# Reading the interface of a minibinder against a DUF306 protein

The target was a DUF306 domain-containing protein from Flavobacteriales, possibly a single domain of it.

Target sequence: MKNLFLSISAALILASCGTMSSPSASKVGKSQPSLANTKWTLADNVKGKIPTLNIEGEKITGNAGCNNYFGTVQLDAATGNFAAGQMGSTRMACDNMNVEQNFMDMMGKANKYVISGNTLELYKDNLLLLKFNKSE

Starting minibinder, 94 residues: SLEELIEALKNEALEFLKEIGDKEADLKVEYDESKNELKIIFESKSKIIFTFIFVNGKLKKIEVGIETEYADVVNAERSEKLFNKVIEIAKEFQ

In silico complex, binder last:
Amino acid sequence: MKNLFLSISAALILASCGTMSSPSASKVGKSQPSLANTKWTLADNVKGKIPTLNIEGEKITGNAGCNNYFGTVQLDAATGNFAAGQMGSTRMACDNMNVEQNFMDMMGKANKYVISGNTLELYKDNLLLLKFNKSE
Amino acid sequence: SLEELIEALKNEALEFLKEIGDKEADLKVEYDESKNELKIIFESKSKIIFTFIFVNGKLKKIEVGIETEYADVVNAERSEKLFNKVIEIAKEFQ
């Protein structure tokens, strides 16, 4: 199946006819490195502050582009499961609210993760939702 | 009981408001039957909104919202501390 992932270089893949699928997607659902005690920054450039994801135990925190967020997470490295649970945030109005809304929506939909080196990807099944680089 | 939940949340909300330089807050309790959403709202110059979402009579989701003009003093640590306390309180009042 061709992926319609434009921003993950899938658009270039259409010119190359299906051989450019994300290699990370084949790892979805398989054993993964632990996400515990890791810090991540969204890989895409966005308007305003770049969203972050920090994991400490069963807690996630970060900035969603404007507002700070905090929540619970269930993780299982044996199956690469990632499931955000309870959530809270500040509710400031900002110019880049669409960035924040998309980030939080994708976080809430994610159910799998893949780590490759210094890259974290969150998936809904085999659909890539968010890509991060490891924070310093 | 609901009264005990509201009192515990009030104590935490007022402490948070005091820390950011706000004062006494008005309490509002709203229930939306169509969404099975309970909102407990503490409003001063800032507004703290606790949203409890039920499915089949069971608490499914908690949301904490903080609306404020004091953005410079509301930081991740303060907001996370409030969130964590609300989660603990909700567990006690199932």

The site lay mostly on target strands, spanning Lys59 to Thr61, Asn67 to Thr72 and Gly85 to Met92. The binder faced it with its fourth strand, its second helix and the loop between them. All structures and binding effects described here were computed rather than measured.

## Trial 1

Val64Ile and Ile66Phe altered binder strand and loop residues whose backbones hydrogen-bonded to target Ser89 and, for Ile66, Arg91. The pair was predicted to be harmful. No reliable binding arrangement emerged to explain why, and the starting sequence remained the working design.

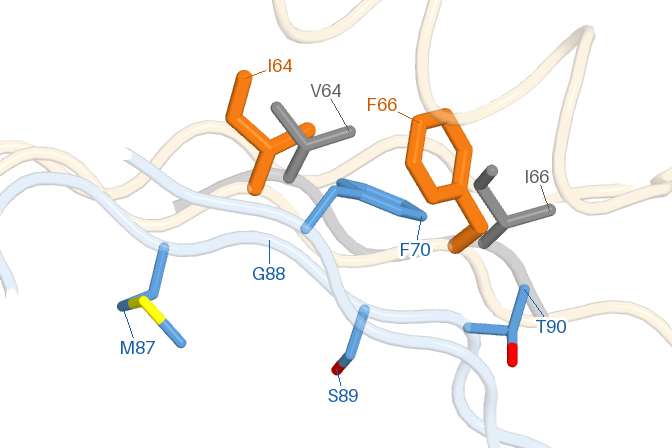
Val64Ile and Ile66Phe, old side chains gray and new orange, with target Phe70 and Met87 to Thr90 in blue. Dashes in these pictures mark polar contacts in a single prediction; only those that persist from model to model count as bonds in the text.

## Trial 2

Val64Ile was combined with Asn56Asp, at a loop position without steady target contact, and Lys61Tyr, at a strand position that grazed target Gln86. The combination was predicted to be damaging. The binder's placement was uncertain, leaving the cause open.

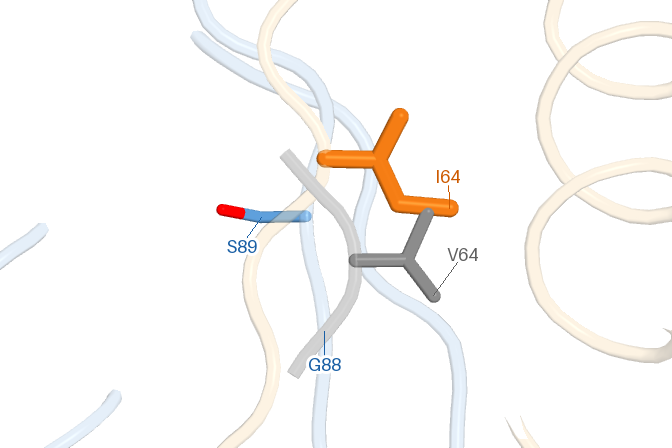
Val64Ile beside target Gly88 and Ser89.

## Trial 3

Val64Thr added a hydroxyl opposite target Ser89, while Ser79Ile enlarged a helix residue resting on target Phe70. These mutations were predicted to be harmful, again without a dependable complex to interpret.

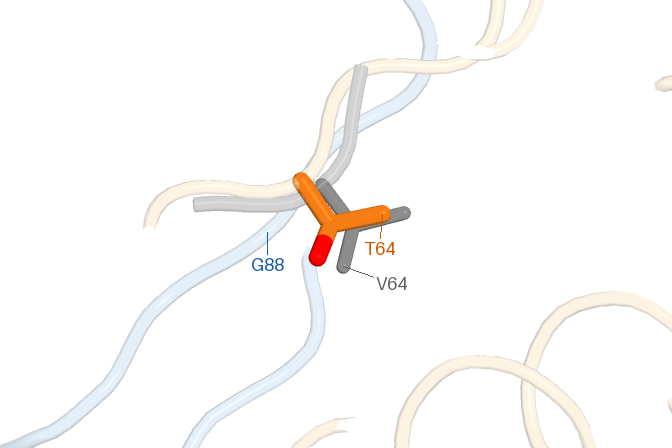
Val64Thr near target Gly88.

## Trial 4

Ile66Phe and Thr68Glu changed the binder loop, where Ile66 made backbone bonds to target Ser89 and Arg91 and Thr68 had no lasting contact. The pair was predicted to be highly advantageous and entered the working design.

Phe66 lay against target Thr90 and Met92, and Glu68 also met Met92. New backbone bonds joined binder Lys60 to target Met87 and binder Ile62 to target Ser89, suggesting that the paired strands had slid into a different alignment. Better loop packing may have favored this, though neither mutation was tested alone.

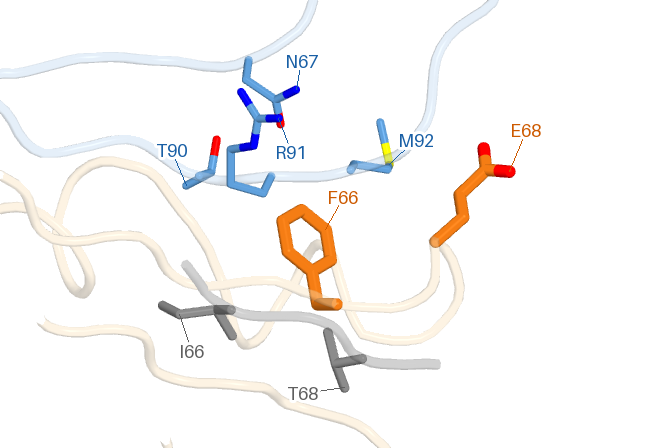
Ile66Phe and Thr68Glu with target Asn67, Thr90, Arg91 and Met92, the old binder overlaid on the new pose.

## Trial 5

Leu59Met, Lys60Gly and Ala76Leu replaced residues that touched target Gln86, the Met87 backbone and Asn68, respectively. The set was predicted to be severely damaging and gave no trustworthy pose. Glycine may have loosened the strand, or leucine crowded the helix contact.

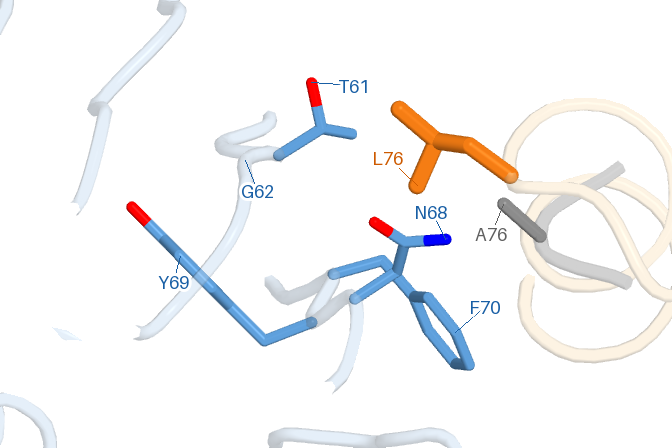
Ala76Leu with target Thr61, Asn68, Tyr69 and Phe70.

## Trial 6

Ile62Asn made a strand residue polar where its backbone paired with target Met87 and Ser89, and Phe66Val removed the ring lying on target Thr90 and Met92. Together they were predicted to be very harmful. The binder could not be placed reliably, perhaps because asparagine suits strands poorly and valine covers less surface.

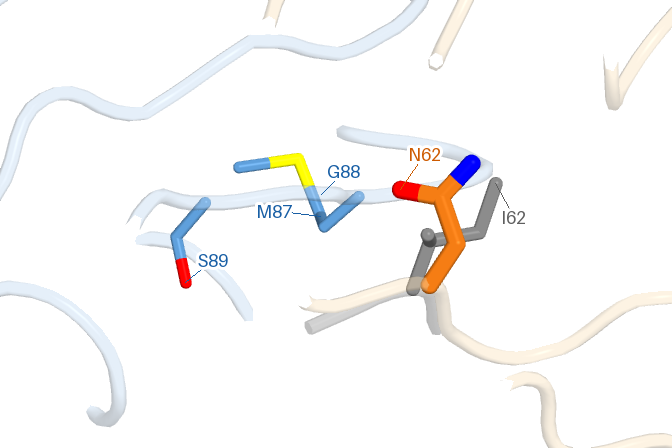
Ile62Asn alongside target Met87, Gly88 and Ser89.

## Trial 7

Ala76Leu, facing target Asn68, was paired with Phe83Tyr, where the helix's phenyl ring nestled among target Phe70, Gly71, Gln86, Met87 and Gly88. The result was predicted to be strongly damaging, with no convincing pose. Either position may have lacked room for extra atoms.

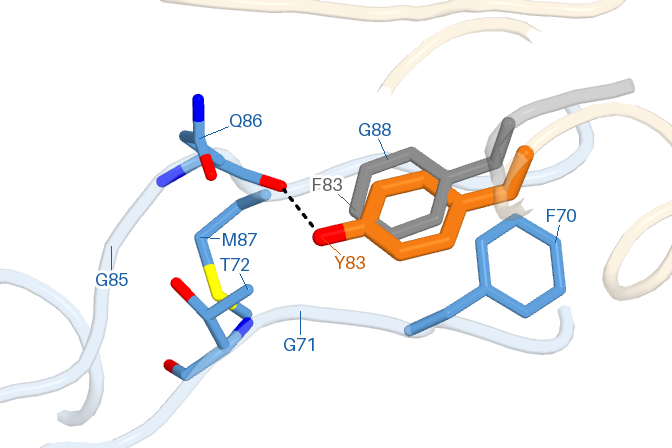
Phe83Tyr amid target Phe70 to Thr72 and Gly85 to Gly88.

## Trial 8

Val64Ile and Gly65Asp changed strand neighbors: Val64 now made backbone bonds to target Ser89 and Arg91, while Gly65 only brushed Arg91. Predicted to be very helpful, both mutations joined the working design.

Ile64 kept the backbone bonds, and binder Asp65 and Glu63 each formed a salt bridge with target Arg91. Binder Phe66 gained a backbone bond to that arginine, and binder Val74 reached target Thr90. Charge pairing was a plausible reason, although the isoleucine's share could not be separated.

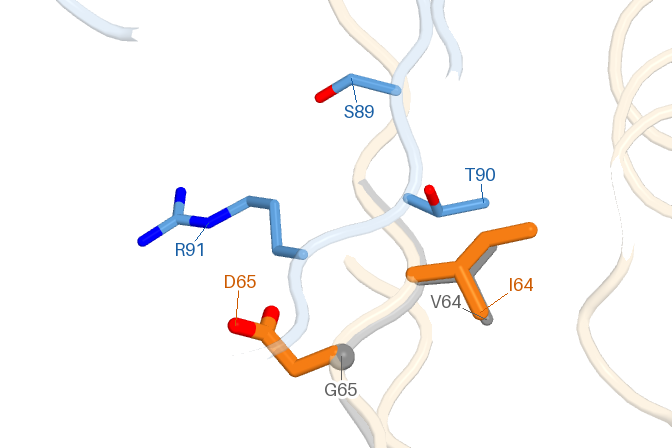
Val64Ile and Gly65Asp opposite target Ser89, Thr90 and Arg91.

## Trial 9

Ala76Gln and Ser79Leu enlarged small helix residues that touched target Asn68 and Phe70, respectively. The change was predicted to be very damaging.

Gln76 hydrogen-bonded to the target Tyr69 backbone, and Leu79 contacted target Phe70 and Thr90. However, binder Phe66 lost target Arg91, and binder Val74 lost Thr90. The added bulk probably displaced the loop, costing more than the new contacts repaid.

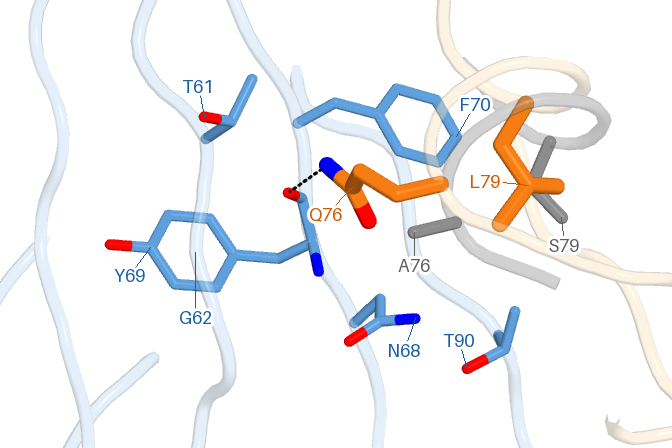
Ala76Gln and Ser79Leu with target Asn68, Tyr69, Phe70 and Thr90.

## Trial 10

Glu68Leu replaced a loop residue resting on target Met92, and Phe83Thr removed the ring spanning target Phe70, Gly71 and Gln86 to Gly88. This was predicted to be harmful.

Leu68 only skimmed target Thr90, Thr83 retained just target Phe70, and the binder shifted, altering its strand pairing. The original side chains may have helped hold that alignment.

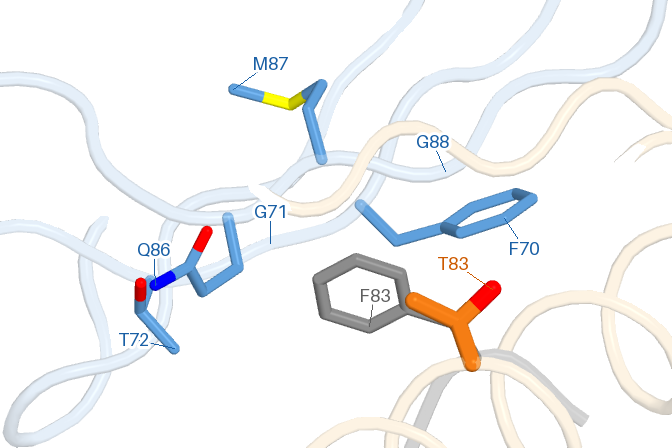
Phe83Thr with target Phe70 to Thr72 and Gln86 to Gly88.

## Trial 11

Phe83Ala removed the same ring, alongside Lys60Met at a backbone contact with target Met87. The pair was predicted to be severely harmful. Met60 preserved the backbone bond, whereas Ala83 reached only target Phe70, making lost aromatic packing the likelier cause.

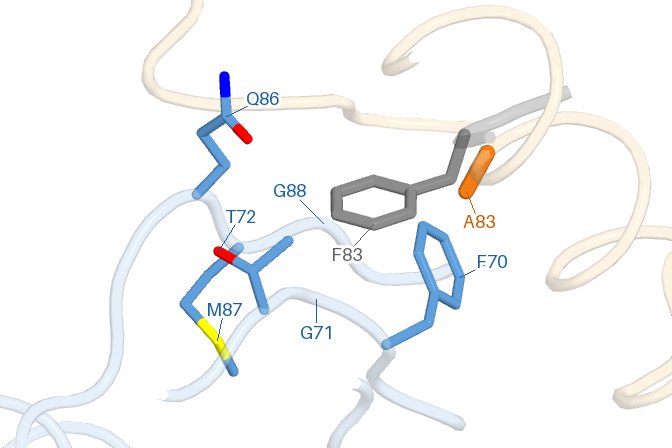
Phe83Ala facing target Phe70 to Thr72 and Gln86 to Gly88.

## Trial 12

Glu68Tyr and Glu80Ile replaced binder glutamates lying against target Met92 and Phe70, respectively. The exchange was predicted to be highly damaging. Without a credible pose, contacts could not explain it.

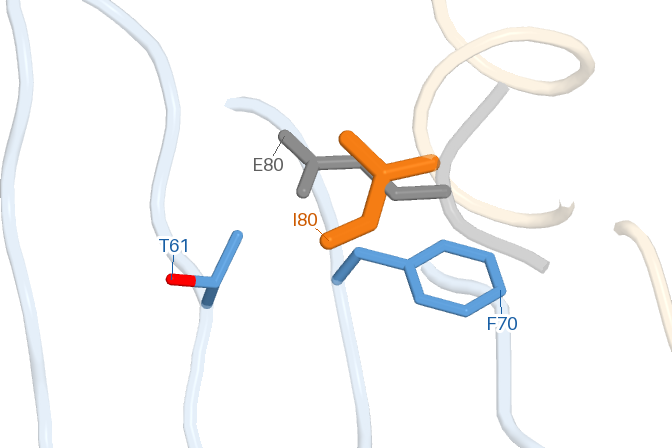
Glu80Ile near target Thr61 and Phe70.

## Trial 13

Leu59Phe in the strand came with Asn84Arg and Ile87Leu in the helix. Leu59 had grazed target Gln86, Ile87 had leaned on it, and Asn84 had hydrogen-bonded to target Lys59. The trio was predicted to be advantageous and was carried into the working design.

Phe59 and Leu87 both pressed against target Gln86, and binder Lys61 met target Met87. Arg84 hydrogen-bonded to the backbones of target Ile60 and Gly71, despite lying against the like-charged target Lys59. Fuller packing around Gln86 may have contributed.

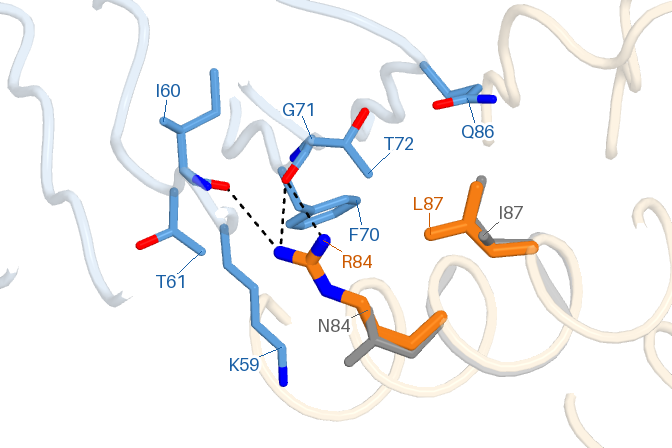
Asn84Arg and Ile87Leu with target Lys59, Ile60, Gly71 and Gln86.

## Trial 14

Leu82Phe changed a helix residue without steady target contact, while Arg84Asn removed the arginine bonded to target Ile60 and Gly71. The pair was predicted to be harmless but no improvement, so the working design stood.

Phe82 made no lasting contact, and Asn84 again bonded to target Lys59. This suggested that the previous gain did not depend on arginine.

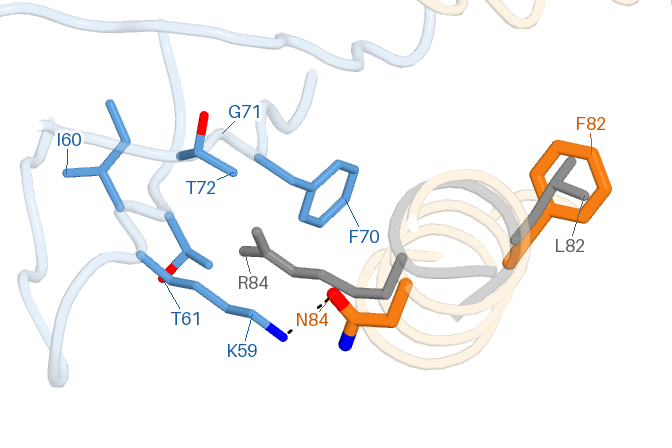
Arg84Asn and Leu82Phe with target Lys59 to Thr61 and Phe70 to Thr72.

## Trial 15

Ile62Tyr enlarged the strand residue paired with target Met87 and Ser89, and Phe66Trp the ring covering target Thr90 to Met92. The combination was predicted to be tolerated, with little net change, and was not kept.

Both positions retained their backbone bonds. Tyr62 added packing against target Phe70 and Gly88, and Trp66 still covered Thr90 and Met92. Gains elsewhere, such as binder Ala71 meeting target Met92, may have been offset by losses, such as binder Ala76 leaving target Asn68.

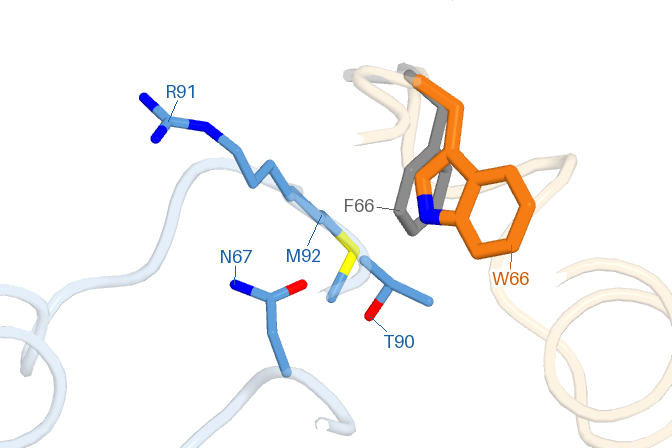
Phe66Trp beside target Asn67, Thr90, Arg91 and Met92.

## Trial 16

Lys61Phe and Ala76Gln changed residues touching target Met87 and Asn68, respectively. They were predicted to be very harmful.

Phe61 contacted target Gln86 and Gln76 hydrogen-bonded to target Asn68, but the binder moved and its strand pairing slipped. As in trial 9, a long side chain at binder position 76 may have disturbed the fit.

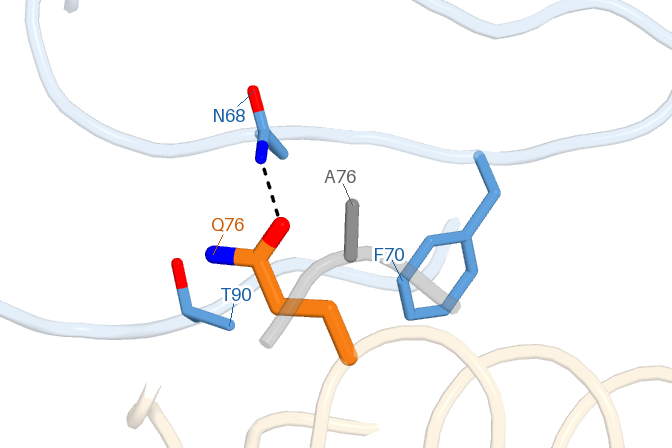
Ala76Gln with target Asn68, Phe70 and Thr90.

## What the predictions favored

The best design came from trial 13 and was predicted to bind far better than the start. It carried Leu59Phe, Val64Ile, Gly65Asp, Ile66Phe, Thr68Glu, Asn84Arg and Ile87Leu.

Final sequence: SLEELIEALKNEALEFLKEIGDKEADLKVEYDESKNELKIIFESKSKIIFTFIFVNGKFKKIEIDFEEEYADVVNAERSEKLFRKVLEIAKEFQ

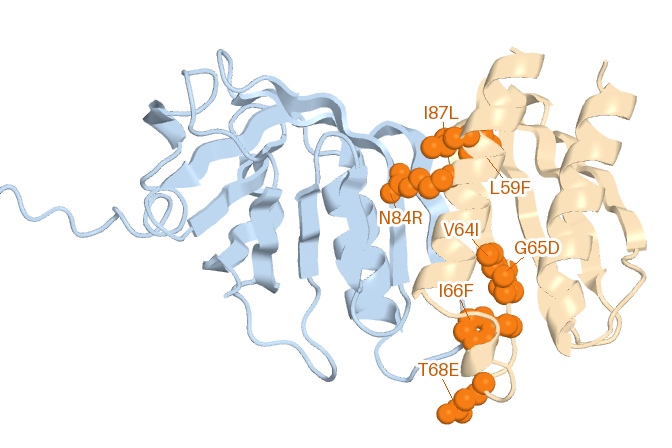
The final complex, target pale blue and binder pale orange, with side chains that differ from the start as orange spheres.

The predictions favored backbone pairing of binder positions 60, 62, 64 and 66 with target Met87, Ser89 and Arg91, with acidic side chains at 63 and 65 meeting that arginine. They also favored an aromatic ring at binder 66 and glutamate at 68 against target Met92, phenylalanine at binder 83 between target Phe70 and Gln86 to Gly88, and hydrophobic residues at binder 59 and 87 around Gln86. Binder position 84 accepted arginine or asparagine.

Disfavored variants enlarged binder Ala76 or Ser79, replaced Phe83 or Glu68, or put glycine at 60 or asparagine at 62. Because mutations always came in groups, these preferences remained inferences. Overall, the predictions favored preserving the strand alignment and loop packing over adding hydrogen bonds at their expense.